Designing a minibinder for the mRNA interferase MazF

A tyrosine flanked by a glutamate and a proline marks one loop of the binding site on the target, the mRNA interferase MazF from Halobacteria. Beside that loop runs a helix that mixes acidic and nonpolar side chains.

Target sequence, possibly one domain of the protein: MGEDTDVRRGDVVIVRLDPAEGHEMNKTRPAVVVQNDIGNRNSSTTIVAPVTGTYREYPFEVLVEADGSPLEKDSSVRLDQIRTVPVPERIHSVVGSLDGPIMAEVDEALKLSLGLD

Starting binder, 93 residues: QEKLKEKISDENASPETRQKYFKLFLESEEGKAMYNEMVEQYKKVREAGIKLDRETAKELFQISKEKFKKDGVSSQITLLLFRRVNRLFRKLQ

The predicted pose of the binder on its target:
Amino acid sequence: MGEDTDVRRGDVVIVRLDPAEGHEMNKTRPAVVVQNDIGNRNSSTTIVAPVTGTYREYPFEVLVEADGSPLEKDSSVRLDQIRTVPVPERIHSVVGSLDGPIMAEVDEALKLSLGLD
Amino acid sequence: QEKLKEKISDENASPETRQKYFKLFLESEEGKAMYNEMVEQYKKVREAGIKLDRETAKELFQISKEKFKKDGVSSQITLLLFRRVNRLFRKLQ
């Protein structure tokens, strides 16, 4: 038996976030998959944290430097902007994955953002 | 420098303002000491031949969080320090 999952936790994907409401991030942009892989294998939806080019040293954001990552420029992962998205309709491609130490930062920032610290 | 720590953790302050205060905190005696202590923890892991993977990085964060909590340092400040140290050692691999 093989695996059918298109995305895995830690993947950097290109996702279409339009339409969006209010202050939600929009456009087609990179994002990081943060849903666990049981969910990724067993659902047509996943949960993503969008990426922006504006970096702030803010606890709910994680800097991902272009050097050593799938991203073309230094970028910020917004753990305060997570979205559930349907994979077939919104995920265009997987462009790589984040390394373990960066995902540790993502894990802790996500916990703080969701009040799970 | 209790006021700096409070300003860094203030959710009502702009991200830019919090970043400014965090930079000032890092230049303080307390901030330097905390940063250096984390750096020493990372050095010990490398000297032991332990790979800095996700789980090891999270353990190092938890150790620092518990230690600095006793000194009145929030998890937010500890996470910001952790990122800087984590980035230093990530580039050395």

All structures here, and all verdicts on whether binding rises, falls or holds, are computed rather than measured. Swaps are always in the binder. Each variant is built from and compared with the incumbent, the best design so far, and its swaps carry forward only if it becomes the new incumbent.

1. What do R54→L and F61→K do together in binder helix 4? R54 forms a salt bridge with target D107, touches G100 and A104, and sits near the like-charged R9, while F61 rests on target E108. Prediction: binding is much weaker. The model finds no reliable placement for the binder, so neither swap can be singled out.

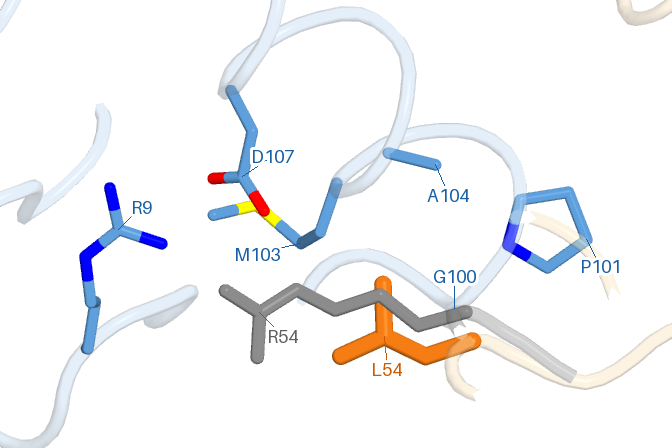
R54→L beside target R9, G100, A104 and D107, with the old side chain gray, the new one orange and target residues blue. Throughout, dashed lines are the polar contacts of just the one model drawn; only those that persist from model to model count as bonds in the text.

2. How do Q76→Y and N86→D fare in binder helix 5? Q76 touches target P59 and L112, and N86 hydrogen-bonds to target E105 and the P101 backbone. Prediction: the pair is severely damaging, and the docking becomes uncertain. An aspartate might repel target E105, but the bulky tyrosine could also be responsible.

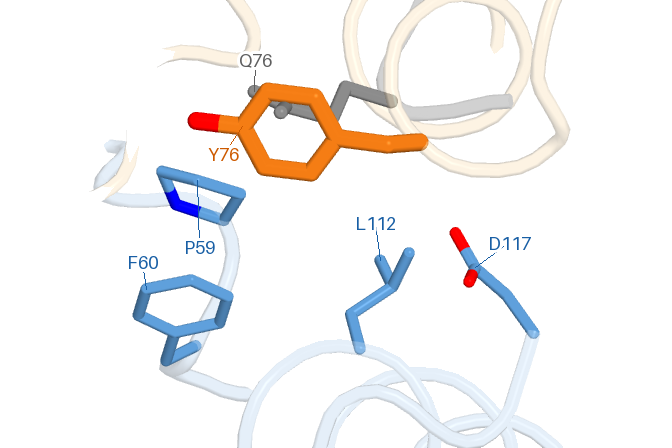
Q76→Y with target P59, F60, L112 and D117.

3. What about N86→L alone, replacing the amide that bonds to target P101 and E105? Prediction: binding is weaker. There is no dependable complex to inspect, but leucine, like aspartate, cannot donate a side-chain hydrogen bond, which suggests that a donor matters here.

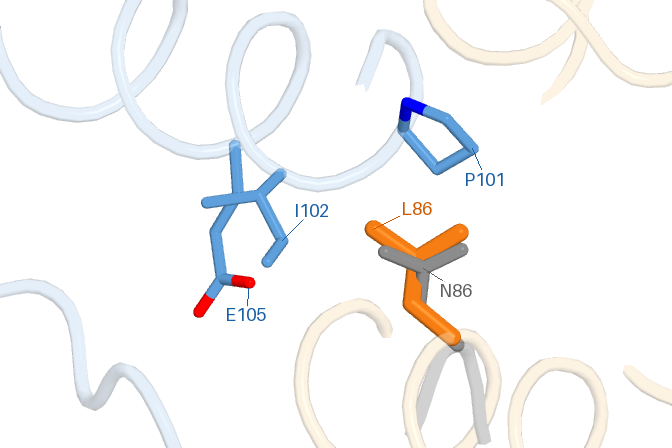
N86→L with target P101, I102 and E105.

4. What follows from F61→W with R90→K? F61 lies against target E108. R90, in helix 5, pairs with target D99, touches I102 and hydrogen-bonds to the G68 backbone. Prediction: these swaps are damaging. The binder's position is left unresolved, so contacts cannot show whether the larger ring or the shorter basic side chain is at fault.

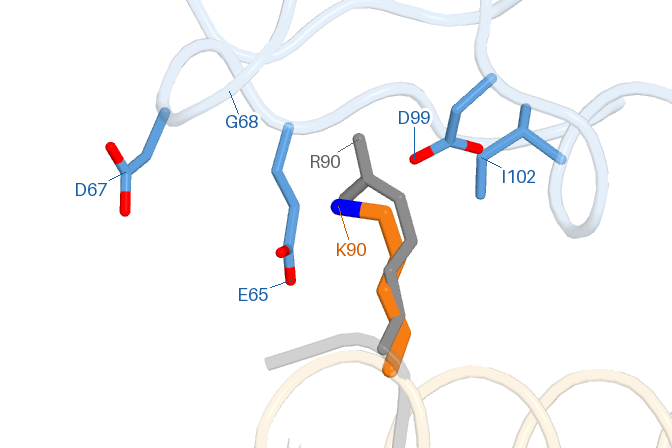
R90→K with target G68, D99 and I102.

5. What happens with P15→Q and R54→Y? P15, in helix 2, touches target R56 and Y58, and R54 sits near target R9 while pairing with D107. Prediction: binding is stronger, and this variant becomes the incumbent. Q15 keeps the contact with target Y58. Y54 lies along target G100, M103, A104 and D107 and hydrogen-bonds to D107, although binder K58 loses its salt bridge there. Broader packing and less repulsion from target R9 may help, but the credit belongs to the pair.

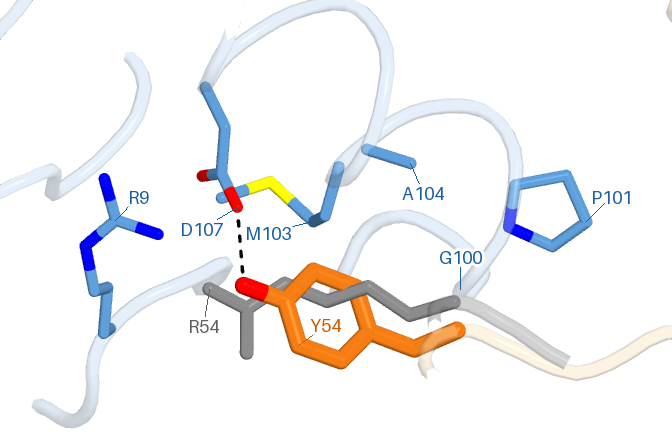
R54→Y with target R9, G100, M103, A104 and D107.

6. How does F82→M affect helix 5, where the ring touches target A104 and E105? Prediction: the swap is tolerated, with no clear gain, so the incumbent stays. Methionine retains only the contact with target E105, suggesting that the other contributes little.

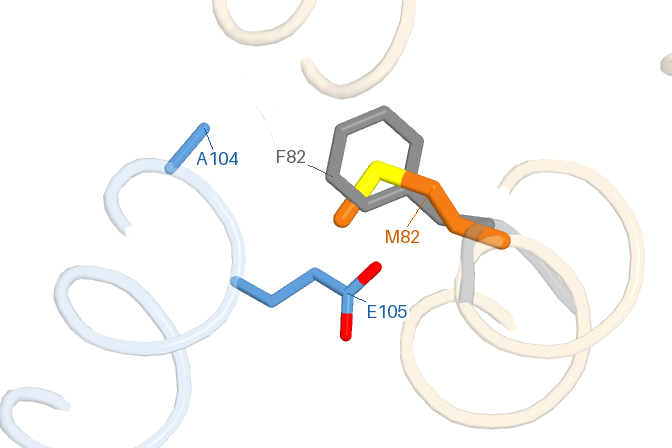
F82→M with target A104 and E105.

7. What does S75→A do at a helix 5 position that only grazes target D117? Prediction: binding is essentially unchanged. Alanine makes the same glancing contact, so the serine hydroxyl probably adds little.

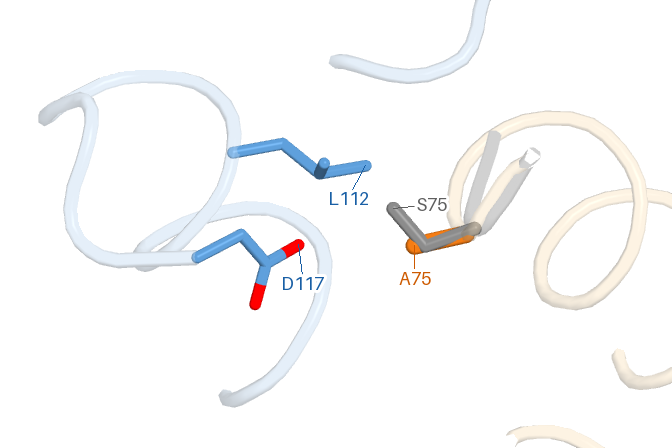
S75→A with target L112 and D117.

8. What comes of Q62→W with R83→V? Q62, in helix 4, has no lasting target contact. R83, in helix 5, forms a salt bridge with target E105 and hydrogen-bonds to Y55 and the backbones of Y58, P59 and E61. Prediction: the pair is tolerated but does not displace the incumbent. W62 gains no steady partner, and V83 merely touches target E105. The contacts do not explain why losing so many polar bonds costs so little.

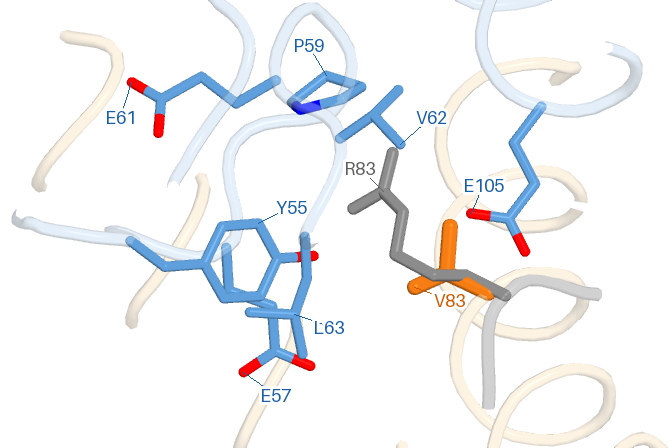
R83→V with target Y55, P59, E61 and E105.

9. How do K58→W and R87→W fare? K58, in helix 4, brushes target A104 and D107. R87, in helix 5, pairs with target E105, touches L63 and E65, and bonds to the L63 backbone. Prediction: binding is far weaker, and no trustworthy arrangement of the complex emerges. Added bulk or the loss of two positive charges facing an acidic surface could account for this, though neither swap is tested alone.

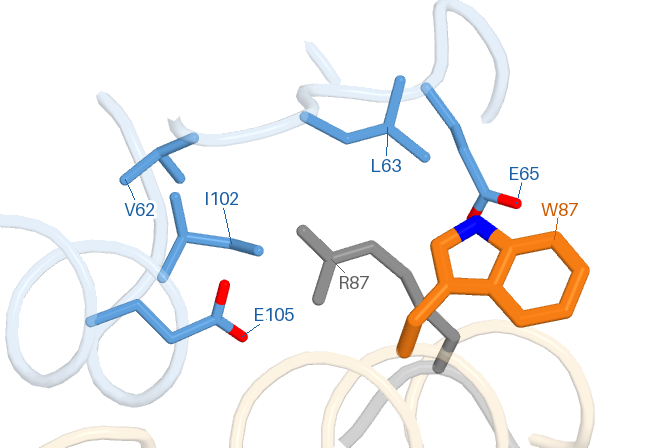
R87→W, overlaid on the incumbent's pose, with target L63, E65 and E105.

10. What is the effect of R84→A in helix 5, where arginine forms a salt bridge with target E57? Prediction: it is damaging. Alanine makes no stable contact, binder F22 and L80 both lose target E57, and binder Q19 loses target Y58. The salt bridge may hold this target loop against its other partners.

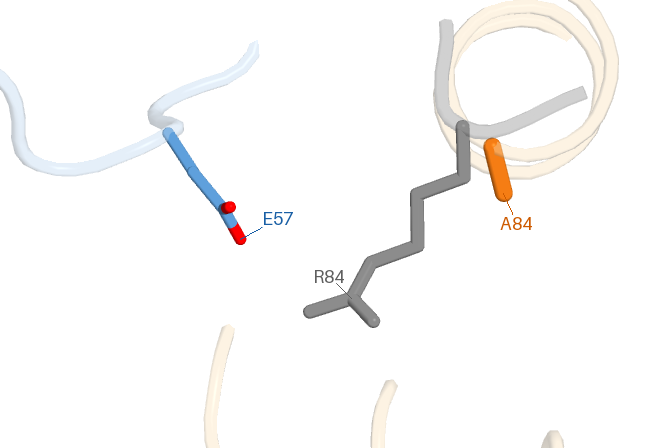
R84→A with target E57.

11. What does Y54→L do, given that the tyrosine covers target G100, M103 and A104 and bonds to D107? Prediction: weaker binding. Leucine keeps the first three contacts but loses target D107, which pairs with binder K58 instead. Nonpolar packing alone seems a poor substitute for the ring and its hydroxyl.

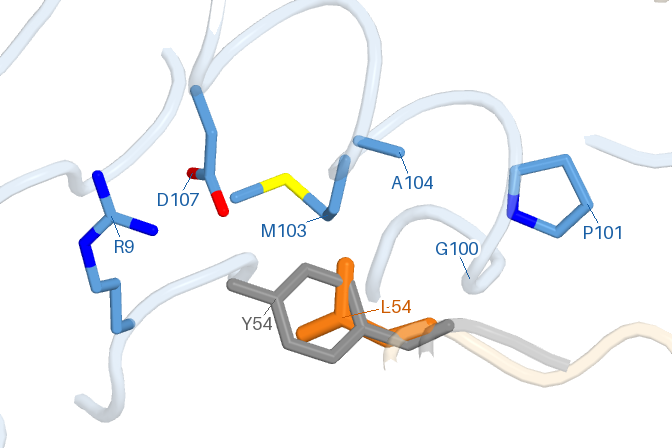
Y54→L with target G100, M103, A104 and D107.

12. And Y54→E, replacing the same partner of target D107 with an acid? Prediction: binding is weaker than the incumbent's. Glutamate still touches target G100, M103 and A104 and gains a salt bridge with R9, but its charge sits close to D107. With opposite target charges nearby, a neutral hydrogen-bond donor probably suits this spot best.

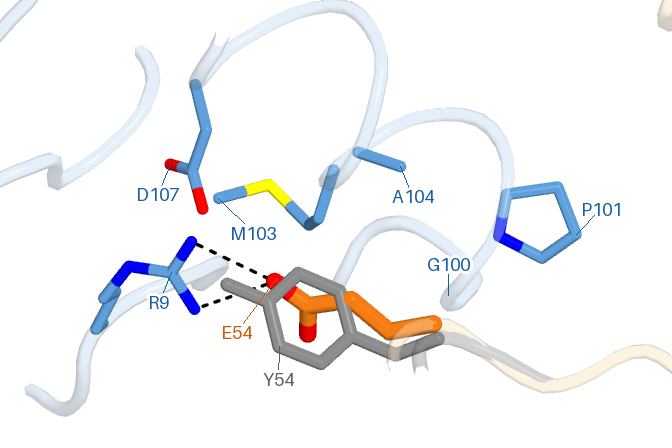
Y54→E with target R9, M103, A104 and D107.

13. How does R18→Q fare in helix 2, where the arginine now has no persistent target contact? Prediction: the swap is advantageous and gives a new incumbent. Q18 settles against target P59. Nearby, binder Q15 also reaches target P59 and gains hydrogen bonds to D80 and the F60 backbone. The smaller, neutral side chain may let this helix sit more snugly against the loop.

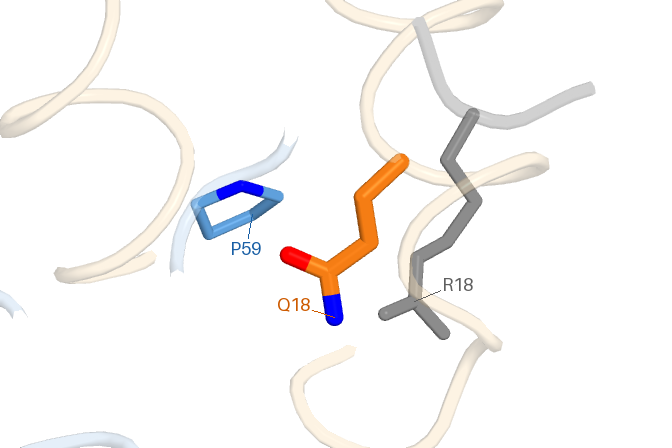
R18→Q with target P59.

14. What about F61→Y, adding a hydroxyl to the ring that rests on target E108? Prediction: binding is stronger, and the variant takes over as incumbent. Y61 still touches target E108, and binder L52 now meets target P101. No new hydrogen bond to the target appears, so the reason is unclear, though a small shift in packing is plausible.

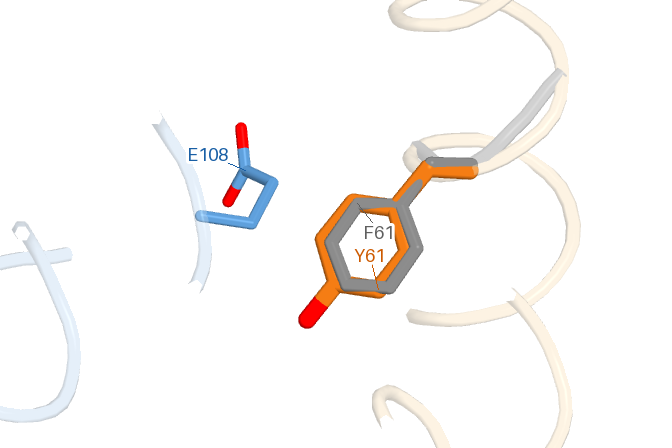
F61→Y with target E108.

15. What results from E16→L in helix 2, where glutamate leans on target Y58? Prediction: the swap is damaging. Leucine finds no regular contact, and binder Q15 loses its hold on target P59 and F60, including the backbone hydrogen bond. E16 may help to position its neighbor.

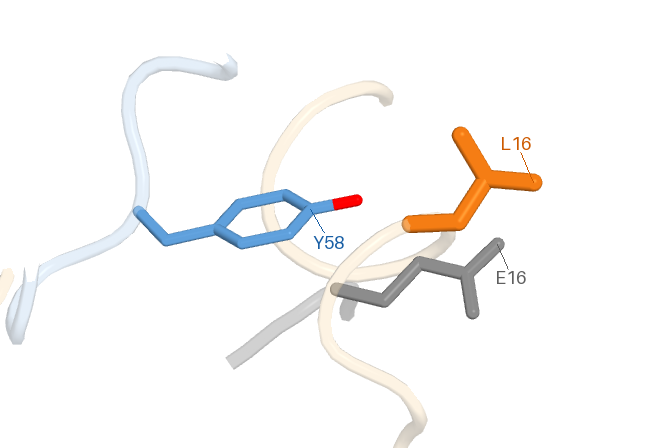
E16→L with target Y58.

16. What do Q15→P and Q18→I do together? Q15 spans target Y58, P59 and F60 and bonds to D80 and the F60 backbone, while Q18 touches target P59. Prediction: binding is weaker. I18 keeps target P59, and P15 touches target Y58 and F60, but both hydrogen bonds vanish. Proline's lack of a side-chain amide is a likely cause, although the isoleucine may contribute.

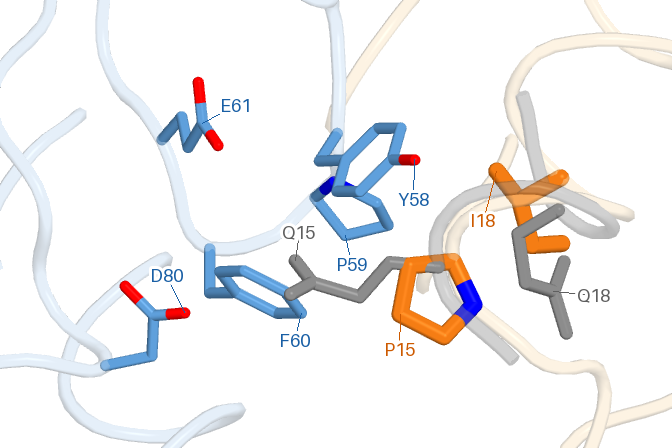
Q15→P and Q18→I with target Y58, P59, F60 and D80.

The best design overall is variant 14, which carries P15→Q, R18→Q, R54→Y and F61→Y. Its predicted binding is much stronger than that of the starting binder, and its interface is modelled with confidence.

Final sequence: QEKLKEKISDENASQETQQKYFKLFLESEEGKAMYNEMVEQYKKVREAGIKLDYETAKELYQISKEKFKKDGVSSQITLLLFRRVNRLFRKLQ

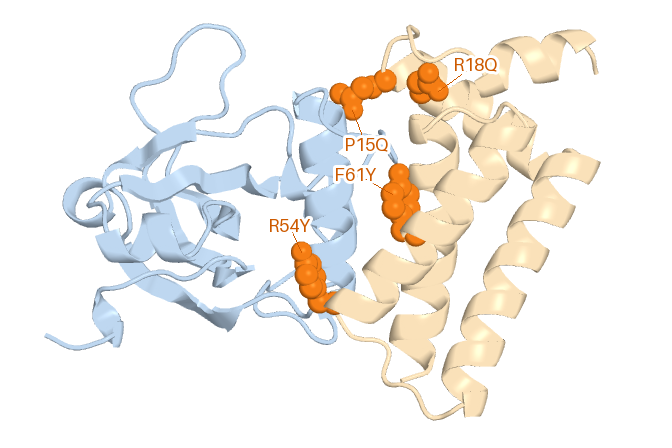
The whole final complex, with the target pale blue, the binder pale orange and side chains that differ from the start as orange spheres.

Against the MazF helix, the predictions favor tyrosines at binder positions 54 and 61. The first covers a stretch from target G100 to D107 and hydrogen-bonds to that aspartate, and the second lies on target E108. Against the target loop from E57 to F60, they favor polar side chains that also pack: glutamines at binder positions 15 and 18, glutamate at 16, and arginine at 84 for the salt bridge to target E57. They also favor keeping the amide of binder N86 beside target P101 and E105.

Binder positions 75 and 82 accept the mild swaps tried, and valine at 83 is tolerated alongside tryptophan at 62. The predictions argue against leucine at 16, 54 or 86, glutamate at 54 and alanine at 84. Binder K58, R87 and R90 pair with target D107, E65 and D99, respectively, and are prudent to keep, although the evidence for them comes only from paired swaps.